# A nanobody against a CENP-V/GFA domain-containing protein

We start with a nanobody that sits across several strands and neighbouring loops of its target, a CENP-V/GFA domain-containing protein from Pseudomonadota. Every structure and binding effect here is computed by a model rather than measured.

The target: MSDIYQGSCLCTAVRYELQTAPKAVSHCHCSQCRKGHGALFATYGSVPRGALRILEGADYLTEYPSSESVLRAFCARCGSSLFWSRSQGEFADWISVALATLDTPFTPQKHKHIHLDSAVHGYPHT

The starting nanobody: QVQLVESGGGLVQAGGSLRLSCAASGSISNIGRMGWYRQAPGKQRELVAAINSFGGATYADSVKGRFTLSRDNAKNTVYLQMNSLKPEDTAVYYCNVLYRREYWGQGTQVTVSS

A model of the two together, with the target as the first chain:
Amino acid sequence: MSDIYQGSCLCTAVRYELQTAPKAVSHCHCSQCRKGHGALFATYGSVPRGALRILEGADYLTEYPSSESVLRAFCARCGSSLFWSRSQGEFADWISVALATLDTPFTPQKHKHIHLDSAVHGYPHT
Amino acid sequence: QVQLVESGGGLVQAGGSLRLSCAASGSISNIGRMGWYRQAPGKQRELVAAINSFGGATYADSVKGRFTLSRDNAKNTVYLQMNSLKPEDTAVYYCNVLYRREYWGQGTQVTVSS
Repeated sequence: MSDIYQGSCLCTAVRYELQTAPKAVSHCHCSQCRKGHGALFATYGSVPRGALRILEGADYLTEYPSSESVLRAFCARCGSSLFWSRSQGEFADWISVALATLDTPFTPQKHKHIHLDSAVHGYPHT
Repeated sequence: QVQLVESGGGLVQAGGSLRLSCAASGSISNIGRMGWYRQAPGKQRELVAAINSFGGATYADSVKGRFTLSRDNAKNTVYLQMNSLKPEDTAVYYCNVLYRREYWGQGTQVTVSS
């Protein structure tokens, strides 16, 4: 089986492909990730920018500058948050993908929670 | 900071062509959406065409089929090829670039004579 991973937004108008397995998997609890996804945290994995291909619906992708150095991309039709990237710095050649939008099964060998000091407290999970 | 250098405007007869370019200066990468807006005298500024960092392009209905937007990420430059120009295309054309925030060019005049 090749190391190709496919994903899509909720309405399927945006479909994408990762030509390598996502790396540096993290569960981000920062307030922007929580608000951007409407969730207690967001799980991202990163690939080199050249490994991401948009198969369909590139024109539905809208870019939002959520901070001075961060762009977030989401589907303009259904609102699904798909990508996160930096404009400069050591990881500027990478793009992070919201792993919950993958359709291909993927189980990371390593993953971690980050920004737990901003996490929602008192909300139980199993 | 980002500075935008626009070029390619001018006077052209109806049916003619022009190519606008806009280069984003500086040692920058990972630019988001790039594109062009225009504003004719007495009218509101309107989107002409934009292309996002994923290669998705959108065009105003009034220019579809006549204008082609492209970008060269290695040069941080966006191009607008304008064919079959009409007097209604006469306007100041503004480059717009998303890099951390929106940046605007100073504008370049396009005048299409009948």

Numbering runs sequentially along each chain, not by an antibody scheme. All three binding loops take part: CDR1 reaches the target's Arg49 and Ser87, CDR2 lies against the strands around Leu61 and Glu63, and CDR3 meets Pro65, Glu68 and Gln88. We compare each mutant with the best design so far, which we call the reference.

## G56W

We begin in CDR2, where Gly56 grazes the target's Ala58 and Asp59. With tryptophan there, the mutant is predicted to bind far more weakly, so we keep glycine. The model cannot place it confidently; perhaps the loop needs glycine's small size or flexibility.

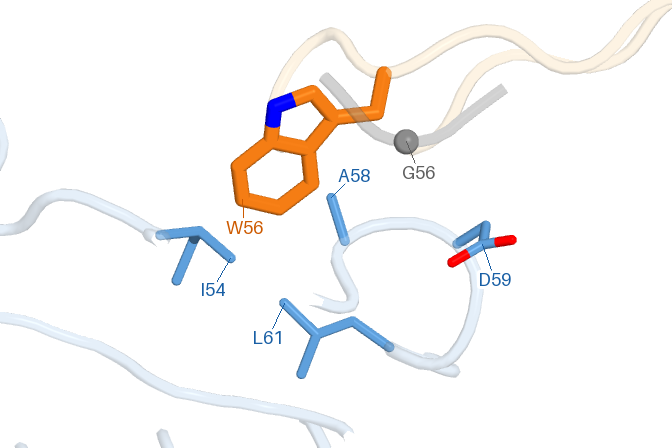
G56W, with the old residue gray, the new orange, and the target's Ile54, Ala58, Asp59 and Leu61 blue. These views use one predicted model apiece and draw its polar contacts as dashes; the text follows the consensus of the predictions, so the two can differ.

## R100Y

In CDR3, Arg100 forms a salt bridge with the target's Glu68 and a hydrogen bond with Gln88. Tyrosine leaves predicted binding about the same, and the reference stands. The ring simply rests against Glu68, suggesting that those polar contacts are dispensable.

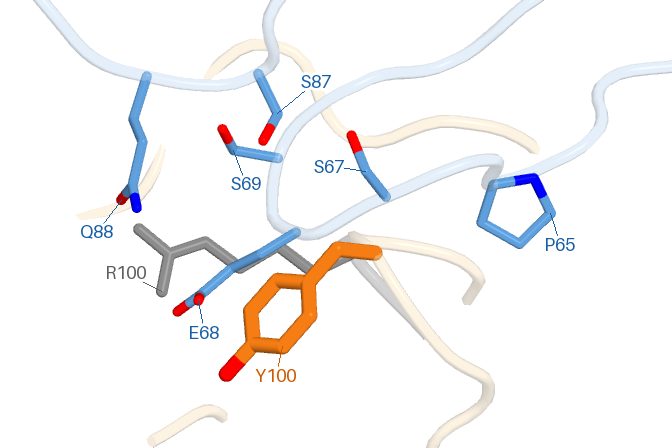
R100Y beside the target's Glu68 and Gln88.

## N52D

The nanobody's Asn52 hydrogen-bonds to the target backbone at Ala58 and Leu61. Make it aspartate, and predicted binding is far weaker, so asparagine stays. No reliable pose emerges. Asparagine can donate hydrogen bonds to backbone carbonyls, which aspartate would probably repel.

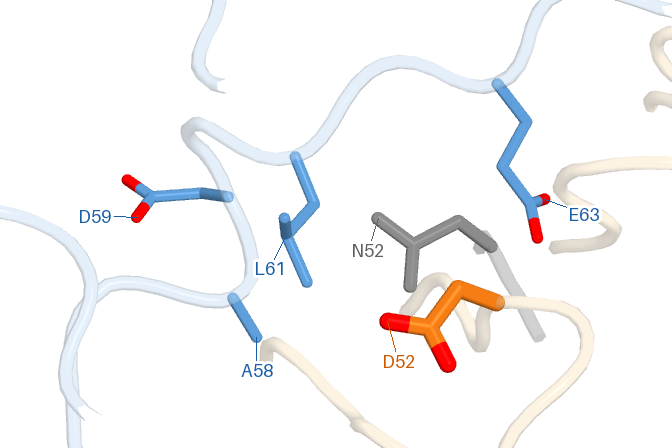
N52D beside the target's Ala58 and Leu61.

## S29G

Over in CDR1, Ser29 only brushes the target's Ser87 and Ala92. The glycine mutant is predicted to bind more tightly and becomes the reference. Gly29 itself touches little, but its neighbour Asn30 gains a backbone-to-backbone hydrogen bond with the target's Ser87. Added flexibility may let the loop settle.

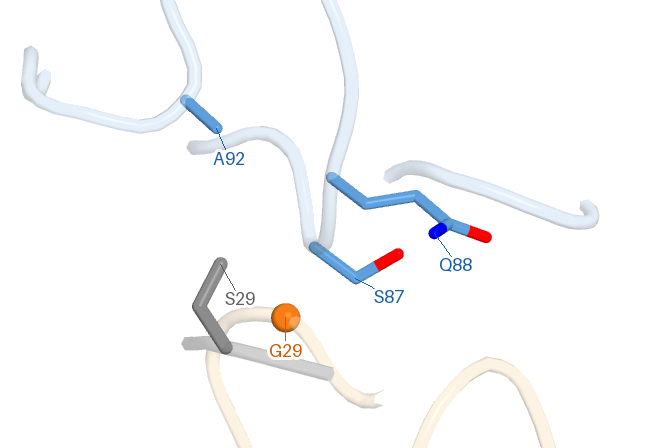
S29G near the target's Ser87, Gln88 and Ala92.

## F54H and G55P

The nanobody's Phe54 nestles among the target's Leu52, Ile54, Leu61, Glu63, Ala73, Phe83 and Ile95, while Gly55 skims the target's Ala58. Histidine and proline together are predicted to bind much more weakly, and we drop both. The placement is uncertain. A polar ring may suit this greasy patch poorly, or proline may distort the turn.

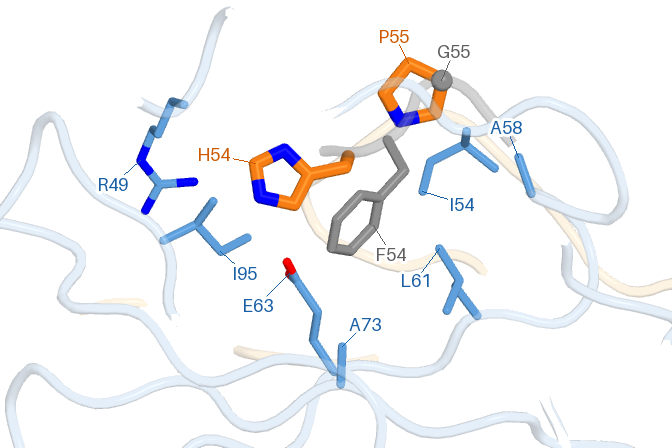
F54H and G55P with the target's Ile54, Ala58, Leu61 and Ile95.

## R33F

Arg33 of CDR1 hydrogen-bonds through its backbone to the target's Glu63. Phenylalanine makes little predicted difference, so arginine remains. The bond survives, as we might expect when the side chain plays no part in it.

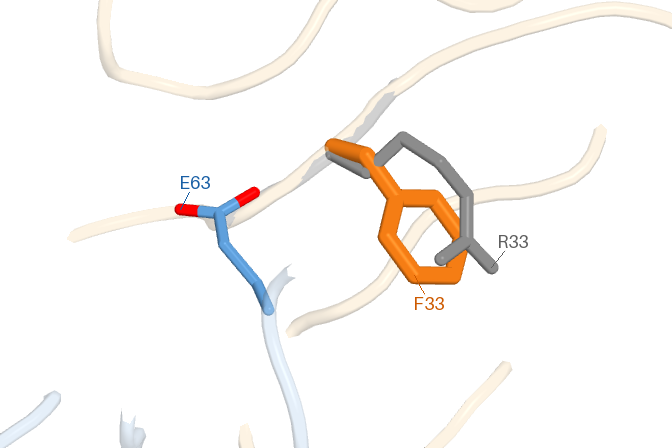
R33F beside the target's Glu63.

## N30Y and F54L

The nanobody's Asn30 lies against the target's Arg49 and Ser87 and bonds to the backbone of Arg86 and Ala92. It becomes tyrosine, while Phe54, in the hydrophobic patch, becomes leucine. This pair is predicted to bind more weakly and is set aside. Tyr30 finds a hydrogen bond to the target's Asp93, but Leu54 reaches only Leu61 and Phe83 of the patch. That lost packing is the likelier cause.

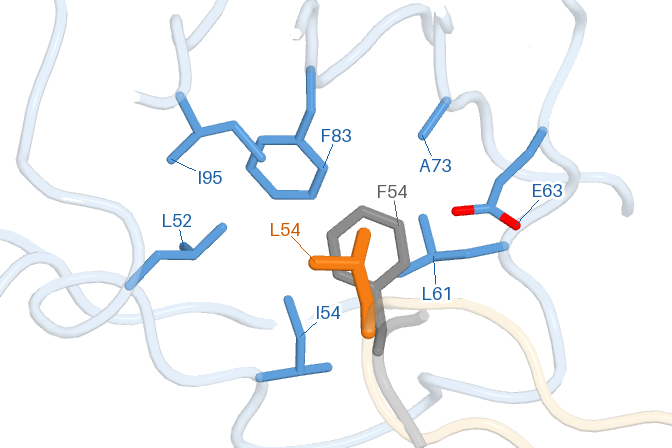
F54L among the target's Leu52, Ile54, Leu61 and Phe83.

## G29S and F54N

Here the nanobody's Gly29, just touching the target's Ser87 and Gln88, reverts to serine, and Phe54 yields its hydrophobic seat to asparagine. Predicted binding falls sharply; the reference holds. We have no trustworthy pose, but the pair undoes an earlier gain and probably leaves an amide facing nonpolar side chains.

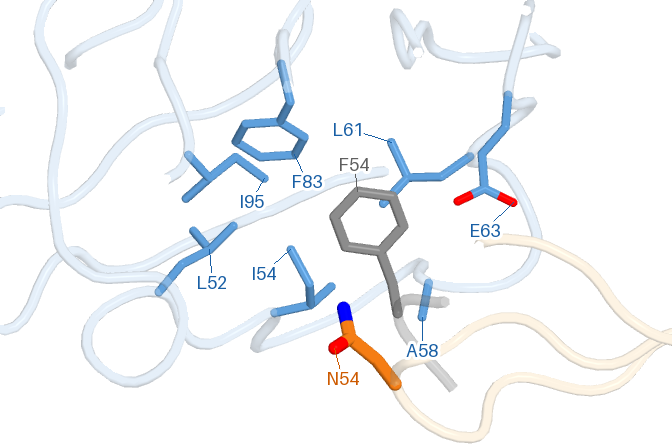
F54N, laid onto the reference pose, among the target's Ile54, Leu61 and Phe83.

## G55N and R100D

Now the nanobody's Gly55, at the edge of the target's Ala58, becomes asparagine, and Arg100, paired with the target's Glu68, becomes aspartate. The mutant is predicted to bind more tightly, and we carry both changes forward. The contacts don't explain why: Asn55 hardly touches Ala58, Asp100 puts a negative charge near Glu68, and the nanobody's Ser53 loses its backbone bond to the target's Glu63.

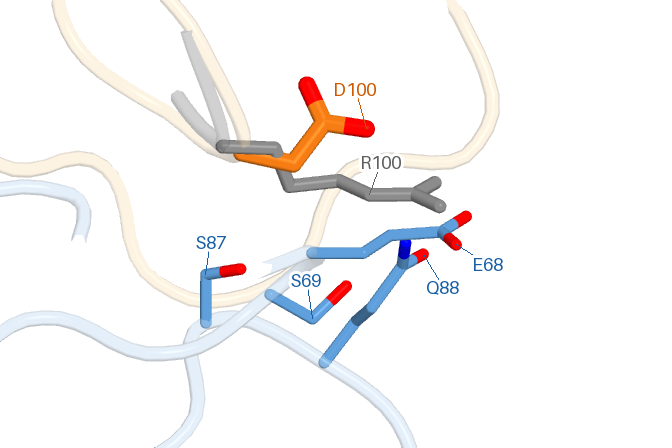
R100D near the target's Glu68 and Gln88.

## A57Y and Y99M

Ala57 in CDR2 grazes the target's Asp59, while Tyr99 in CDR3 leans on its Ser87 and hydrogen-bonds to Gln88. With tyrosine and methionine respectively, the nanobody is predicted to bind more weakly, so neither is kept. Both new side chains make only glancing contact, and losing Tyr99's interactions plausibly explains the decline.

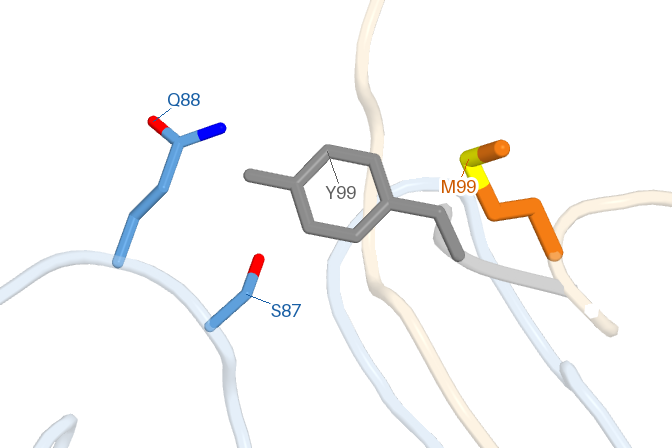
Y99M beside the target's Ser87 and Gln88.

## N30Y and G56D

Tyrosine again replaces the nanobody's Asn30, by the target's Arg49 and Ser87, and aspartate replaces Gly56, by the target's Ala58 and Asp59. The prediction is much weaker binding, and the reference is unchanged. The model finds no convincing arrangement. Asp56 may strain the loop or repel Asp59, though we cannot separate the two changes.

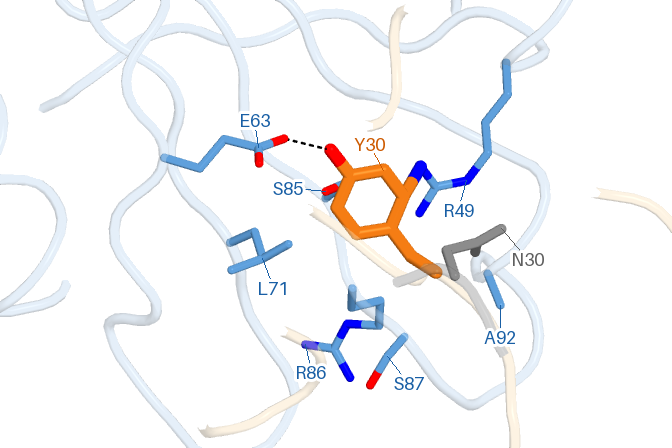
N30Y with the target's Arg49, Arg86, Ser87 and Ala92.

## L98Y and Y99G

In CDR3, Leu98 contacts the target's Glu63, Pro65 and Leu71, and Tyr99 covers its Ser87 and Gln88. Changing them to tyrosine and glycine gives far weaker predicted binding, so both originals stay. Tyr98 retains only Pro65, and Gly99 scarcely reaches the target. The loop seems to lose much of its grip.

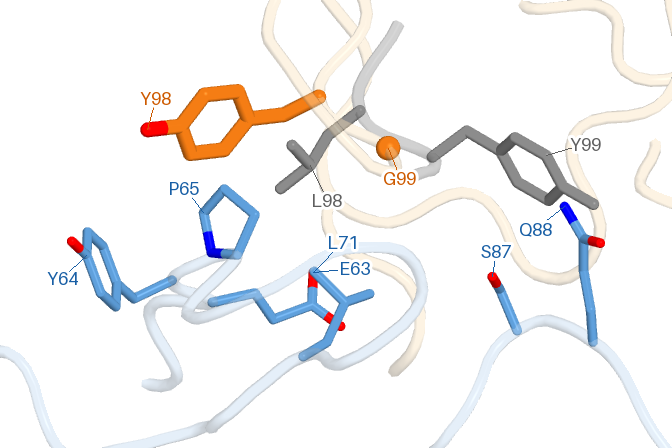
L98Y and Y99G with the target's Glu63, Pro65, Leu71 and Gln88.

## N30Y and D100N

The nanobody's Asn30, bonded to the target backbone at Arg86, Ser87 and Ala92, becomes tyrosine; Asp100, near the target's Glu68, becomes asparagine. This mutant is predicted to bind more tightly and takes over as the reference.

Tyr30 lies against the target's Arg49, Ser87 and Ala92, keeps the Ser87 backbone bond and hydrogen-bonds to Asp93. Asn100 trades a like-charge encounter for a hydrogen bond to Glu68, and the nanobody's Ser53 regains its backbone bond to the target's Glu63. Either change could be responsible, but the earlier N30Y losses now look more attributable to its partners.

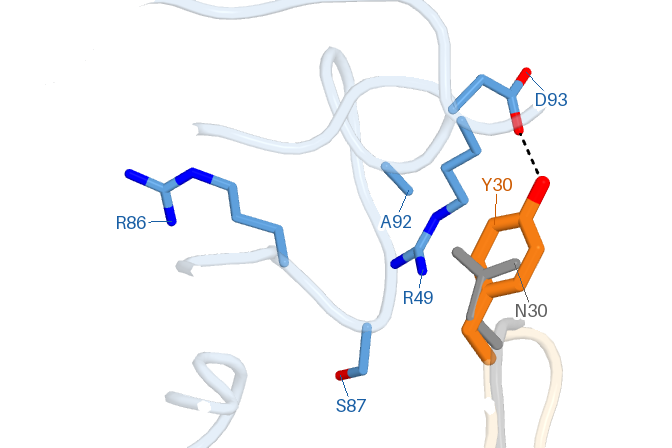
N30Y with the target's Arg49, Ser87, Ala92 and Asp93.

## G32W and N100R

Gly32 in CDR1, lightly touching the target's Glu63 and Leu71, becomes tryptophan, and Asn100, bonded to the target's Glu68, returns to arginine. The result is predicted to bind far more weakly, and we discard it. Trp32 does contact the target's Pro65, Ser69, Val70, Leu71 and Ser87, and Arg100 restores the salt bridge. But the nanobody's Tyr30, Arg33 and Leu98 all lose contacts, suggesting that the bulky ring displaces its neighbours.

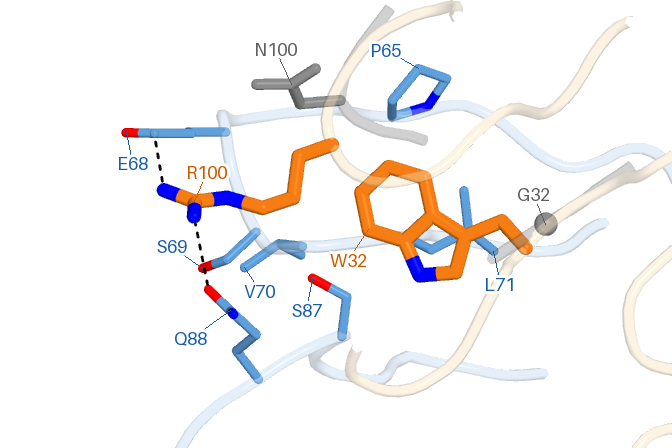
G32W and N100R with the target's Pro65, Glu68, Leu71 and Gln88.

## F54M and G56Y

Back in CDR2, methionine replaces Phe54 in the hydrophobic patch, and tyrosine replaces Gly56 near the target's Ala58. Predicted binding weakens greatly, so we keep the reference. Met54 touches only the target's Leu52, Ile54 and Phe83. Tyr56 bonds to the backbone of the target's Ile54, but the nanobody's Asn52 loses its bonds to the target backbone. The new contacts apparently cannot repay those losses.

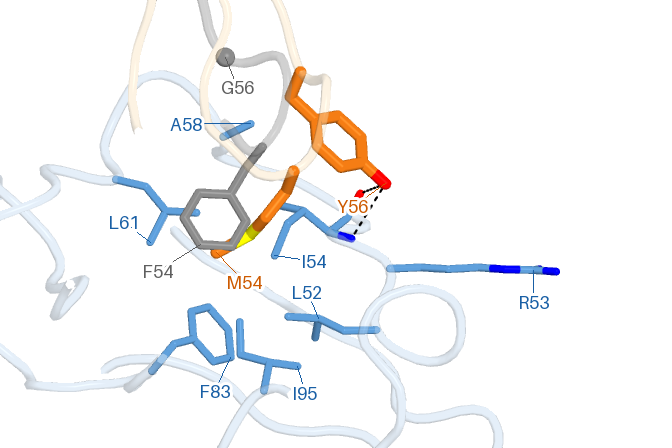
F54M and G56Y with the target's Leu52, Ile54, Ala58 and Phe83.

## N55L

The nanobody's Asn55 makes only faint contact with the target's Ala58. With leucine, it is predicted to bind much more weakly, and asparagine stays. The pose is unresolved. Glycine and asparagine both adopt backbone angles that leucine and proline disfavor, so this position may shape the turn.

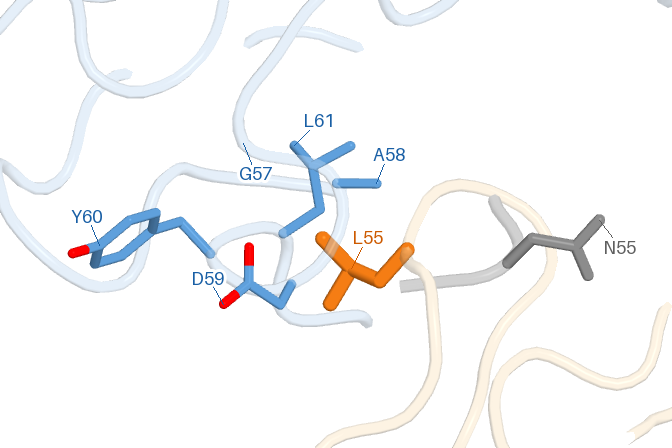
N55L, laid onto the reference pose, near the target's Ala58 and Asp59.

## S29G, N30Y, G55N and R100N together

Our best design carries these four changes. It has a confidently modelled interface and is predicted to bind far more tightly than the start.

Its sequence: QVQLVESGGGLVQAGGSLRLSCAASGSIGYIGRMGWYRQAPGKQRELVAAINSFNGATYADSVKGRFTLSRDNAKNTVYLQMNSLKPEDTAVYYCNVLYNREYWGQGTQVTVSS

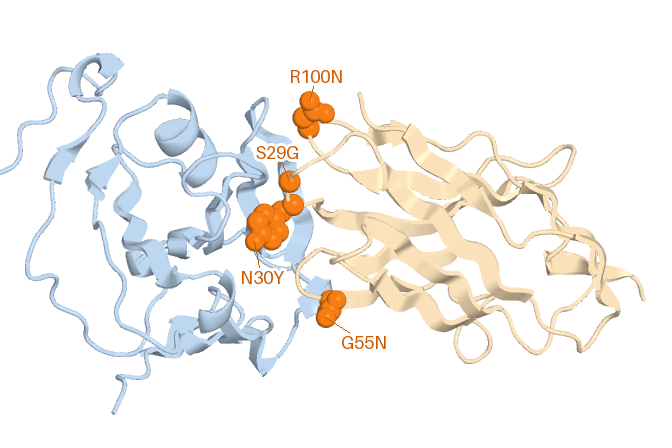
The final complex, with the target pale blue, the nanobody pale orange and the changed side chains as orange spheres.

So what does this target want? In CDR2, the predictions favor phenylalanine at 54 to fill the hydrophobic patch, asparagine at 52 to bond to the target backbone, and glycine at 56. Ser53, never varied, bonds to the target's Glu63. The best design also has asparagine at 55, glycine at 29 and tyrosine at 30. In CDR3, the predictions favor keeping Leu98 and Tyr99 for packing, while position 100 is tolerant, and a neutral amide serves without a salt bridge.

They argue against smaller or polar replacements for the nanobody's Phe54, a negative charge at 52, leucine at 55 and bulk at 56, and probably against proline at 55 and bulk at 32. Several of those warnings rest on paired changes, but they share a lesson: a residue that hardly touches the target may still be positioning the ones that do.